A phenylalanine on a helix of FliN, the flagellar motor switch protein from Hydrogenothermaceae, offered an aromatic ring next to an exposed β-strand edge. This surface was the target for a 74-residue minibinder. All structures and outcomes described here were computed, so the effects on binding may not match what experiments would find.

Target sequence: MENQSINVETYPEEENGEKSLNQKEVEKRFEHLDLELLSDVNLRVHVEVGKVEKLFYDILKLKEGDVIKLDKNIEDYIDIYVNGHHFAIGEMVVVNEKYAIRVVDLV

Starting binder: MVDFYENGKLVGAAEIDDDGEFIFNNNPFGSYVRTIEDDDRTYTKYTLFIGDIELQIVKPDDDDDRATLYVYLR

The two are predicted to dock like this:
Amino acid sequence: MENQSINVETYPEEENGEKSLNQKEVEKRFEHLDLELLSDVNLRVHVEVGKVEKLFYDILKLKEGDVIKLDKNIEDYIDIYVNGHHFAIGEMVVVNEKYAIRVVDLV
Amino acid sequence: MVDFYENGKLVGAAEIDDDGEFIFNNNPFGSYVRTIEDDDRTYTKYTLFIGDIELQIVKPDDDDDRATLYVYLR
Repeated sequence: MENQSINVETYPEEENGEKSLNQKEVEKRFEHLDLELLSDVNLRVHVEVGKVEKLFYDILKLKEGDVIKLDKNIEDYIDIYVNGHHFAIGEMVVVNEKYAIRVVDLV
Repeated sequence: MVDFYENGKLVGAAEIDDDGEFIFNNNPFGSYVRTIEDDDRTYTKYTLFIGDIELQIVKPDDDDDRATLYVYLR
């Protein structure tokens, strides 16, 4: 199954003061990355919101509109995986009425 | 239709759509099933998609009734 790989959108702090980055500033920010290598990589990002153990038959009966309580509280960090490997922890936030992830720390 | 059995009991069923994806019963979204081995245990993993949400159901083959449901955003 090849659904489109989705990069987790990182919402860094405020955008003030960063409206016009020149090429040198971009290169400095990413000098520890091989940008040429990254241009050819498809990254699959999975953000684990939570989990729960249930009876298998109860899971099979899930339908639209059901509510599933998970093991995480709203203040808990969430786990971010890239290509199946634990990459980071983050916070779920809402930006422009859409869910987004603030990266808190890298693994 | 492909039926999945554990210890002689029907534990799930899926259809194969024209794209070759498994459609779990009464699920209008794409899904698939695979077996995962981890050390001395084997697991059956079911994956379902609902919009931007991916559900993974991981059931140990040596447990008759219980599974873990993981919820991911894609």

In the starting model, the binder's last strand (R66 to L73) paired with the target backbone at V47, V49, G50, V52 and K54. Binder Y46, I57, K59 and A67 gathered around target F56. Each trial modified the current lead, initially this design. Substitutions always refer to the binder, and their contact partners to the target.

Trial 1 combined F49I, K59T, D65F and Y70H. K59 had rested on F56, D65 had formed a backbone hydrogen bond with the same residue, and Y70 had lain against K51; F49 had no consistent contact. Predicted binding was reduced. The variant could not be placed reliably, so its contacts were unknown. Shorter side chains at 59 and 70 may have covered F56 and K51 less well.

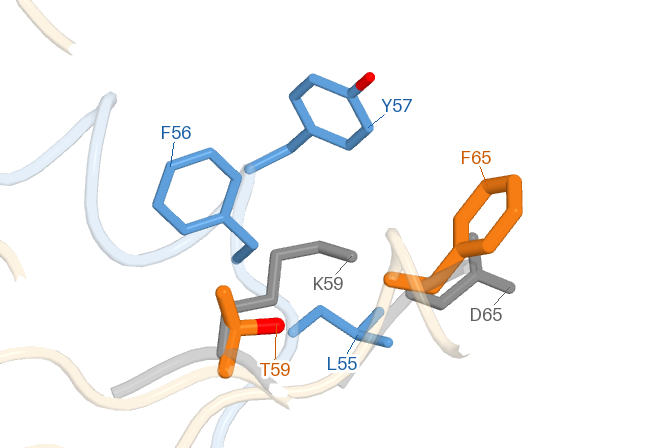
Binder substitutions D65F and K59T near target L55, F56 and Y57, with old side chains in gray, new ones in orange and target residues in blue. Dashes in these pictures mark polar contacts in a single prediction; a bond that most other predictions lack is treated as absent in the text.

Trial 2 introduced F49Y, T68S, V71I and L73I. Apart from F49, all lay on the pairing strand: T68 touched K51, V71 touched L70, and L73 reached V49 and M92. The variant came out behind in the prediction, with no dependable pose. Isoleucine enlarged position 71 and moved the branch at 73 closer to the backbone, either of which could have spoiled a close hydrophobic fit.

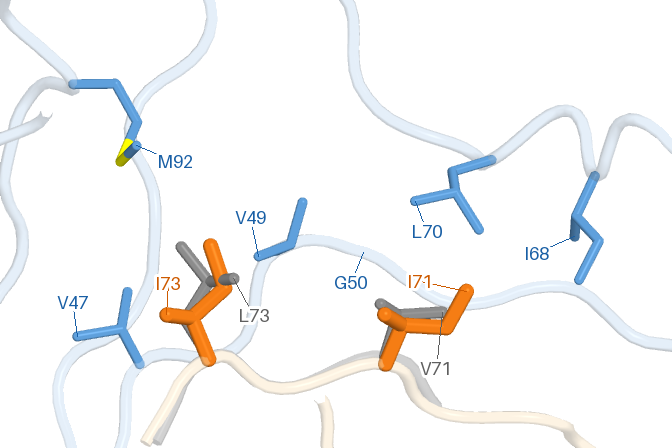
V71I and L73I with target V47, V49, G50, I68, L70 and M92.

Trial 3 made F49L, A67K, Y72K and R74N. A67 had sat against F56 while pairing with K54, Y72 had covered H46, V47 and E48, and R74 had only grazed I6 and V45. The modelled interaction got weaker, and the binding mode was unresolved. A long, charged lysine probably suited the small space beside F56 poorly, and the one at 72 lacked tyrosine's flat surface.

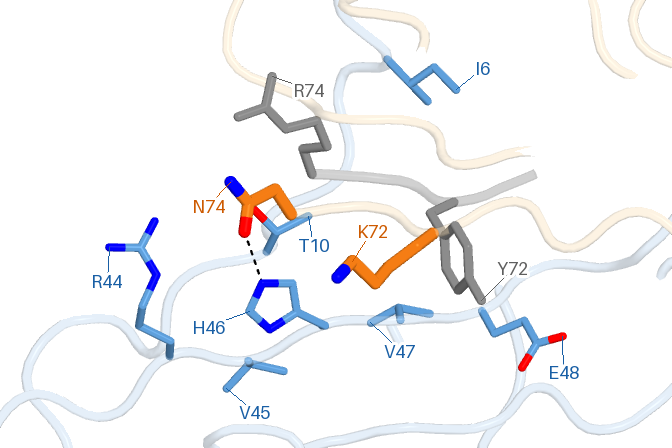
Y72K and R74N beside target I6, T10 and R44 to E48.

Trial 4 paired F24A with R66K. F24 had contacted L60, and R66 had lain along E53 and formed a salt bridge with it. Predicted binding was essentially unchanged, and the starting design remained the current lead. In a shifted pose, A24 had no regular partner, while K66 still touched E53 without the salt bridge. Neither lost interaction therefore seemed essential.

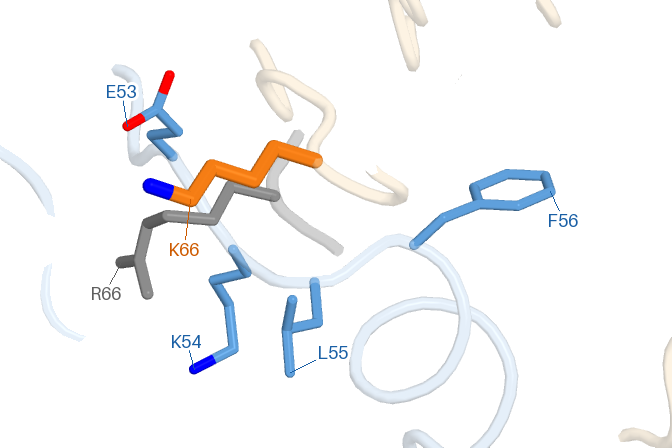
R66K next to target E53, K54, L55 and F56.

In trial 5, F22L, Y32E and I53F replaced residues that had no stable contact with the target. The variant came out ahead in the prediction and became the current lead. The pose shifted, and both F53 and its neighbour D52 now met Y99. V71 gained packing against V49, while L73 traded V49 for V47. An aromatic ring reaching the target tyrosine was a plausible source of the gain, although L22 and E32, still out of contact, could have acted through the fold.

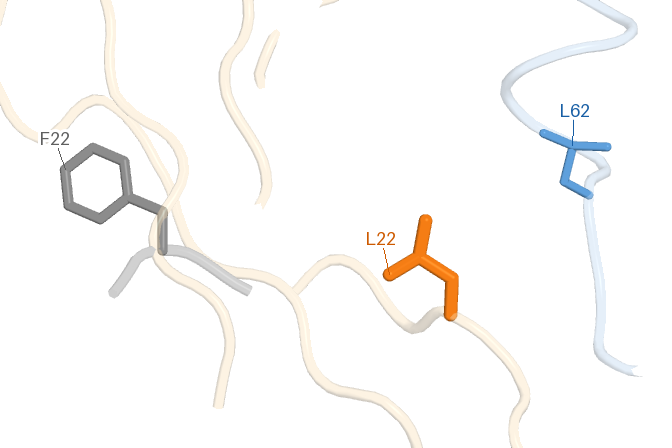
F22L near target L62, with the old binder superposed on the new pose.

Trial 6 tested Y70P and Y72H, changing the tyrosines that lay over K51 and over H46 to E48. The modelled interaction got much weaker, and no reliable complex emerged. Proline lacks a backbone NH and fits poorly within a β-strand, so it may have distorted the pairing segment. Histidine also offered a smaller ring at 72.

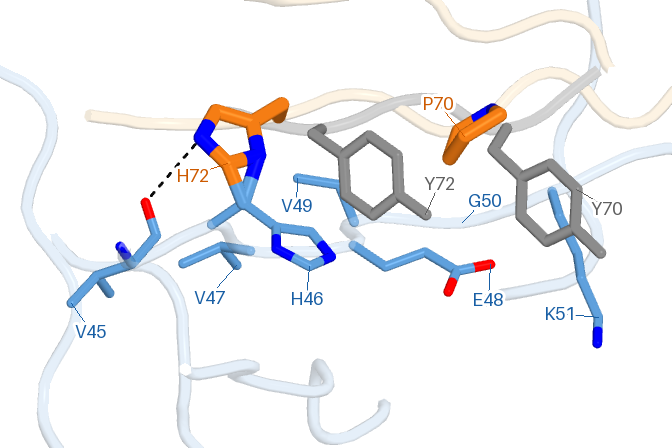
Y72H and Y70P along the target strand from V45 to K51.

Trial 7 involved D65N and R74S. D65 had bonded to F56 through its backbone, and in the current lead R74 was hydrogen-bonded to H46. The prediction showed little difference, and neither substitution was carried forward. N65 preserved the backbone bond, as might be expected of a side chain with the same shape, whereas S74 lost contact. The charge at 65 and the terminal hydrogen bond both appeared dispensable.

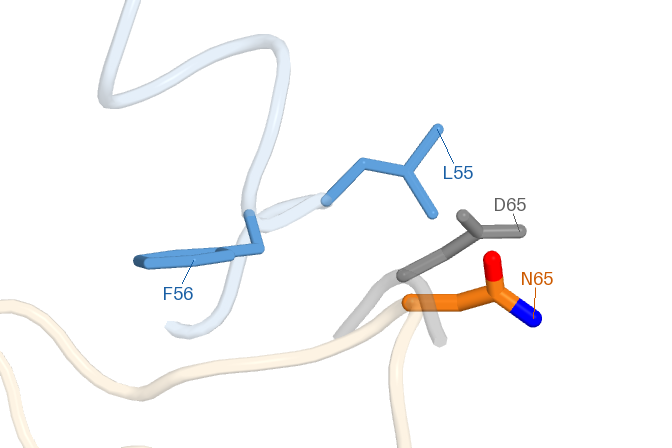
D65N beside target L55 and F56.

Trial 8 brought together L22M, at a position away from the target, and A67P, at the alanine that paired with K54 and touched F56. Predicted binding was sharply reduced. No trustworthy pose was obtained, but proline was the likelier cause, since it cannot donate a backbone hydrogen bond to the target strand.

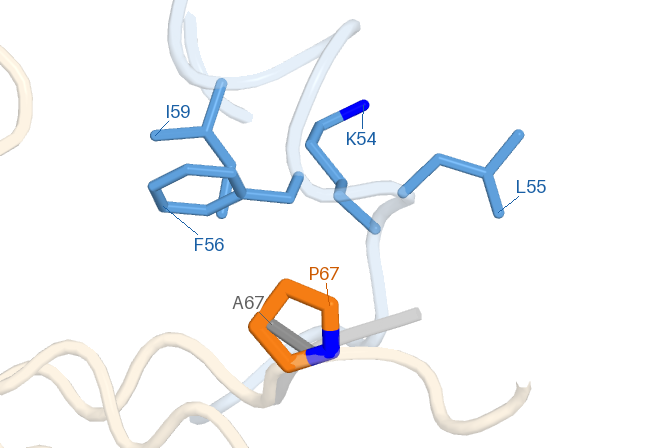
A67P with target K54, L55, F56 and I59.

Trial 9 comprised D52Q, F53Y, Y70T and L73V. D52 and F53 had touched Y99, Y70 had touched K51, and L73 now nestled among V47, M92, Y99 and I101. This combination fell behind the current lead in the prediction, and its placement was uncertain. Valine may have been too short for that hydrophobic patch, although the changes facing Y99 and K51 could also have contributed.

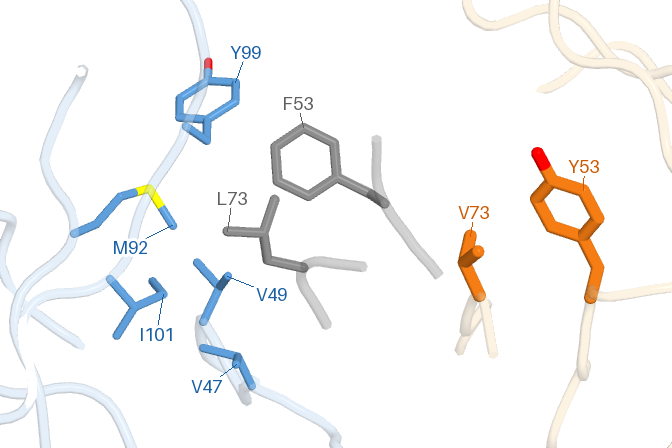
L73V and F53Y with target V47, V49, M92, Y99 and I101, the variant superposed on the earlier pose.

Trial 10 combined F29A, D65V, V71R and L73V. F29 had no persistent contact, D65 supplied the backbone bond to F56, V71 lay against V49 and L70, and L73 occupied the adjacent patch. The modelled interaction became far weaker, without a credible pose. Arginine at 71 would have pushed a large, charged group among nonpolar side chains, probably compounding the shortening at 73.

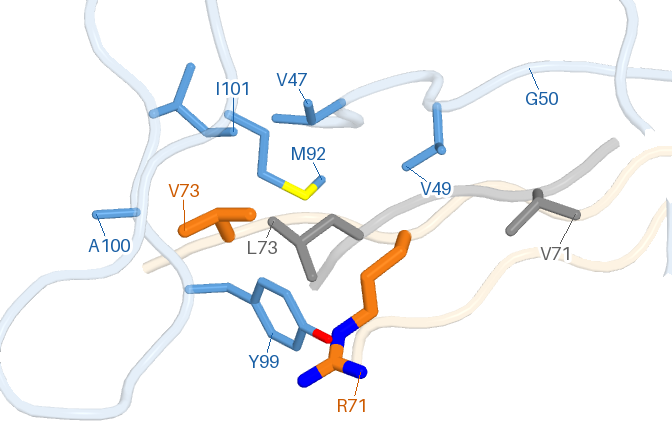
V71R and L73V with target V47, V49, G50, M92 and Y99 to I101, the variant overlaid on the earlier pose.

Trial 11 applied D65M, A67K and Y72M to the two residues adjoining F56 and the tyrosine over H46 to E48. The variant came out far behind in the prediction and could not be docked with confidence. As in trial 3, lysine at 67 accompanied loss of the ring at 72, so crowding beside F56 and poorer coverage of the strand could not be told apart.

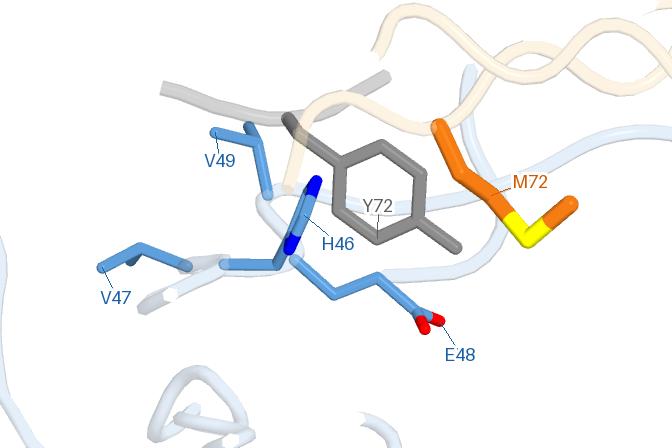
Y72M over target H46 to V49, with the variant placed on the earlier pose.

Trial 12 made G20N and A67G. G20 had no lasting contact, while A67 presented its methyl group to F56. Predicted binding was reduced, and the pose was ill defined. Glycine would have removed that methyl and loosened the strand, though losing glycine at 20 might also have strained the fold. Together with the lysine and proline variants, this suggested that 67 needed a small side chain compatible with pairing.

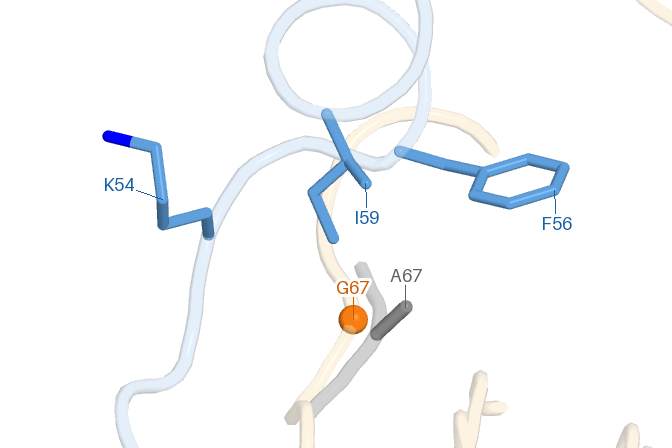
A67G near target K54, F56 and I59, with the variant aligned to the earlier pose.

Trial 13 introduced E21D and Q56R along with the reversions L22F and F53I. E21 and L22 had no regular partners, binder Q56 brushed H46, and F53 lay on Y99. The modelled interaction got weaker. In a shifted pose, F22 reached L60 and Y72 hydrogen-bonded to E48, but D21 made no contact and R56 only skimmed Y11 and H46. Positions 52 and 53 both left Y99, and L73 lost V47 and I101. This supported a role for F53 without isolating it.

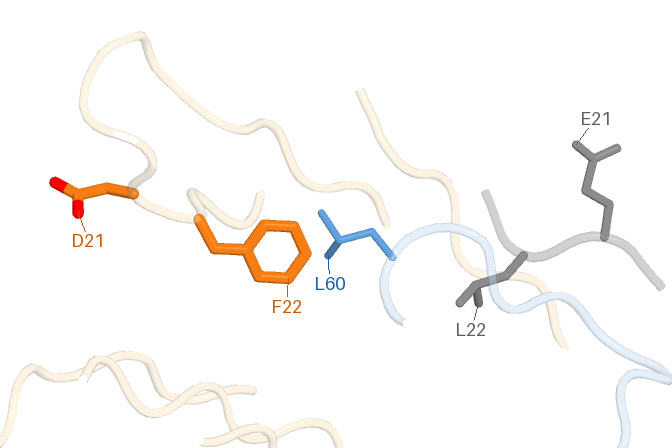
L22F and E21D with target L60, the old binder superposed on the new pose.

Trial 14 changed four aromatic residues through Y46F, F53H, Y70W and Y72V. These had contacted F56, Y99, K51 and the H46 to E48 stretch, respectively. A large reduction in binding was predicted, and no convincing pose was found. Valine at 72 and the more polar histidine at 53 may have sacrificed packing, while tryptophan may have been too bulky at 70.

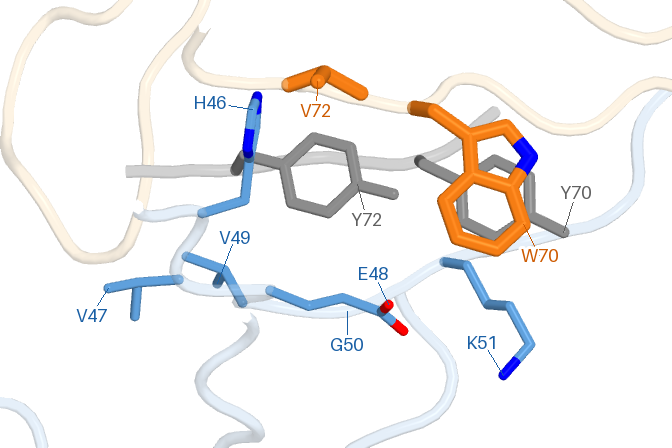
Y72V and Y70W along target H46 to K51, with the variant overlaid on the earlier pose.

Trial 15 consisted of L69F and L73A. L69 had paired with V52 and fitted against V52 and I68, while L73 had filled the patch around V47 and M92. The variant finished well behind in the prediction, with its position unresolved. Phenylalanine may have overfilled the first site as alanine left the second largely empty.

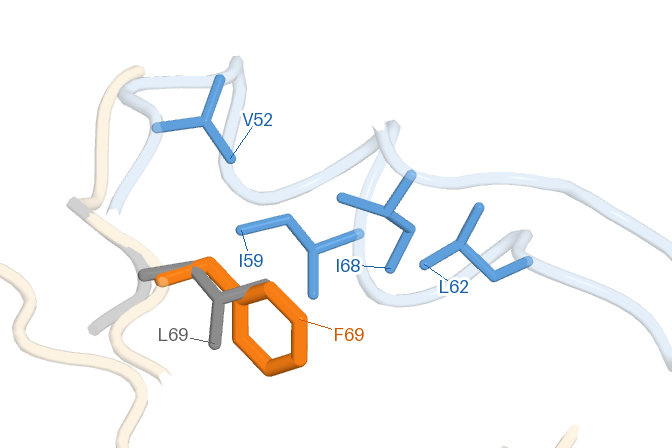
L69F among target V52, I59, L62 and I68.

Trial 16 paired F24L with N26D. F24 had touched L60, and the loop residue N26 had no consistent partner. Predicted binding was greatly improved, making this variant the current lead. The pose shifted so that L24 formed backbone hydrogen bonds with G65 and D66 and packed against I68. Binder I16 also reached V49 and M92 and hydrogen-bonded to Y99 through a backbone group.

The binder had thus engaged a second stretch of target backbone. Leucine may have fitted beside I68 where phenylalanine was too large and alanine, in trial 4, too small, although that trial used a different parent. D26 lay near the like charge of E64, so its contacts offered no explanation for the gain, but its effect was not tested separately.

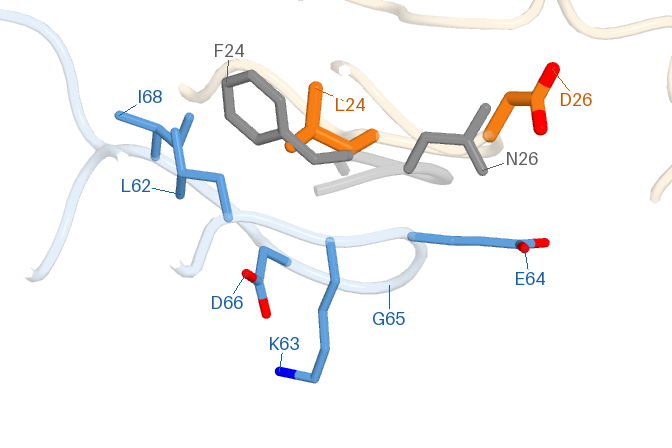
F24L and N26D with target L62 to D66 and I68, the old binder superposed on the new pose.

Trial 17 combined V2P, Y5D, E21D and T47I. Only E21 had been in steady contact, lying against V67 and K69. The modelled interaction got stronger, and all four substitutions were kept. D21 formed a salt bridge with K69 and a hydrogen bond to the L70 backbone, and F53 gained V49. Meanwhile, D19 and G20 lost hydrogen bonds to K69 and L70, and I23 left V67. The shorter acid may have been better placed for K69, an opportunity absent in trial 13, when position 21 was out of contact. Indirect effects of the other substitutions remained possible.

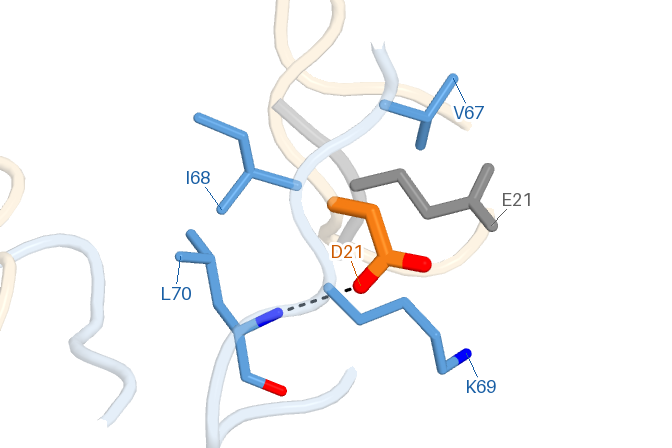
E21D beside target V67, I68, K69 and L70.

The best design overall came from trial 17 and carried V2P, Y5D, E21D, F22L, F24L, N26D, Y32E, T47I and I53F. Its interface was modelled with confidence, and its predicted binding was far better than at the start.

Final binder: MPDFDENGKLVGAAEIDDDGDLILNDNPFGSEVRTIEDDDRTYTKYILFIGDFELQIVKPDDDDDRATLYVYLR

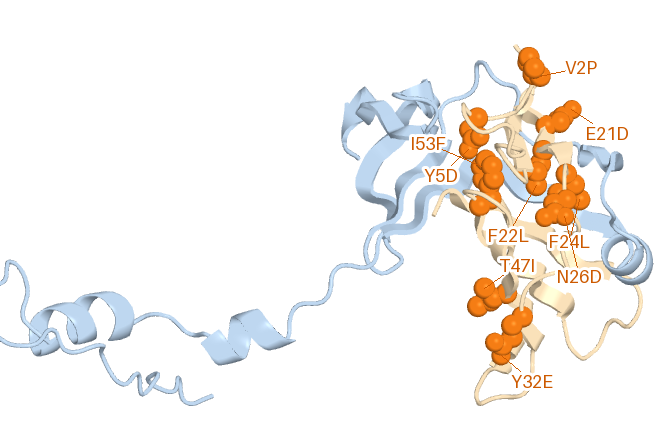
The final complex, with the target in pale blue, the binder in pale orange and side chains that differ from the start as orange spheres.

Overall, the predictions favored a binder that paired with two stretches of FliN backbone and covered the hydrophobic surface between them. Along target V47 to K54, they favored a small alanine at binder position 67, aliphatic L69, V71 and L73 facing the nonpolar surface, and tyrosines at 70 and 72 over H46 to K51. Binder Y46, I57 and K59 enclosed F56. Along target G65 to L70, the preferred arrangement placed leucines at 22 and 24 against I68 and an aspartate at 21 near K69, with I16 and aromatic F53 extending coverage to V49, M92 and Y99.

Conservative changes at 65 and 66 and shortening at 74 were tolerated. Variants with proline in the pairing strand, a long charged residue at 67 or 71, a replacement for either strand tyrosine, or a smaller or β-branched residue at 73 all fared worse in the predictions. Because every trial changed several residues, these preferences were inferred from combinations rather than established one position at a time.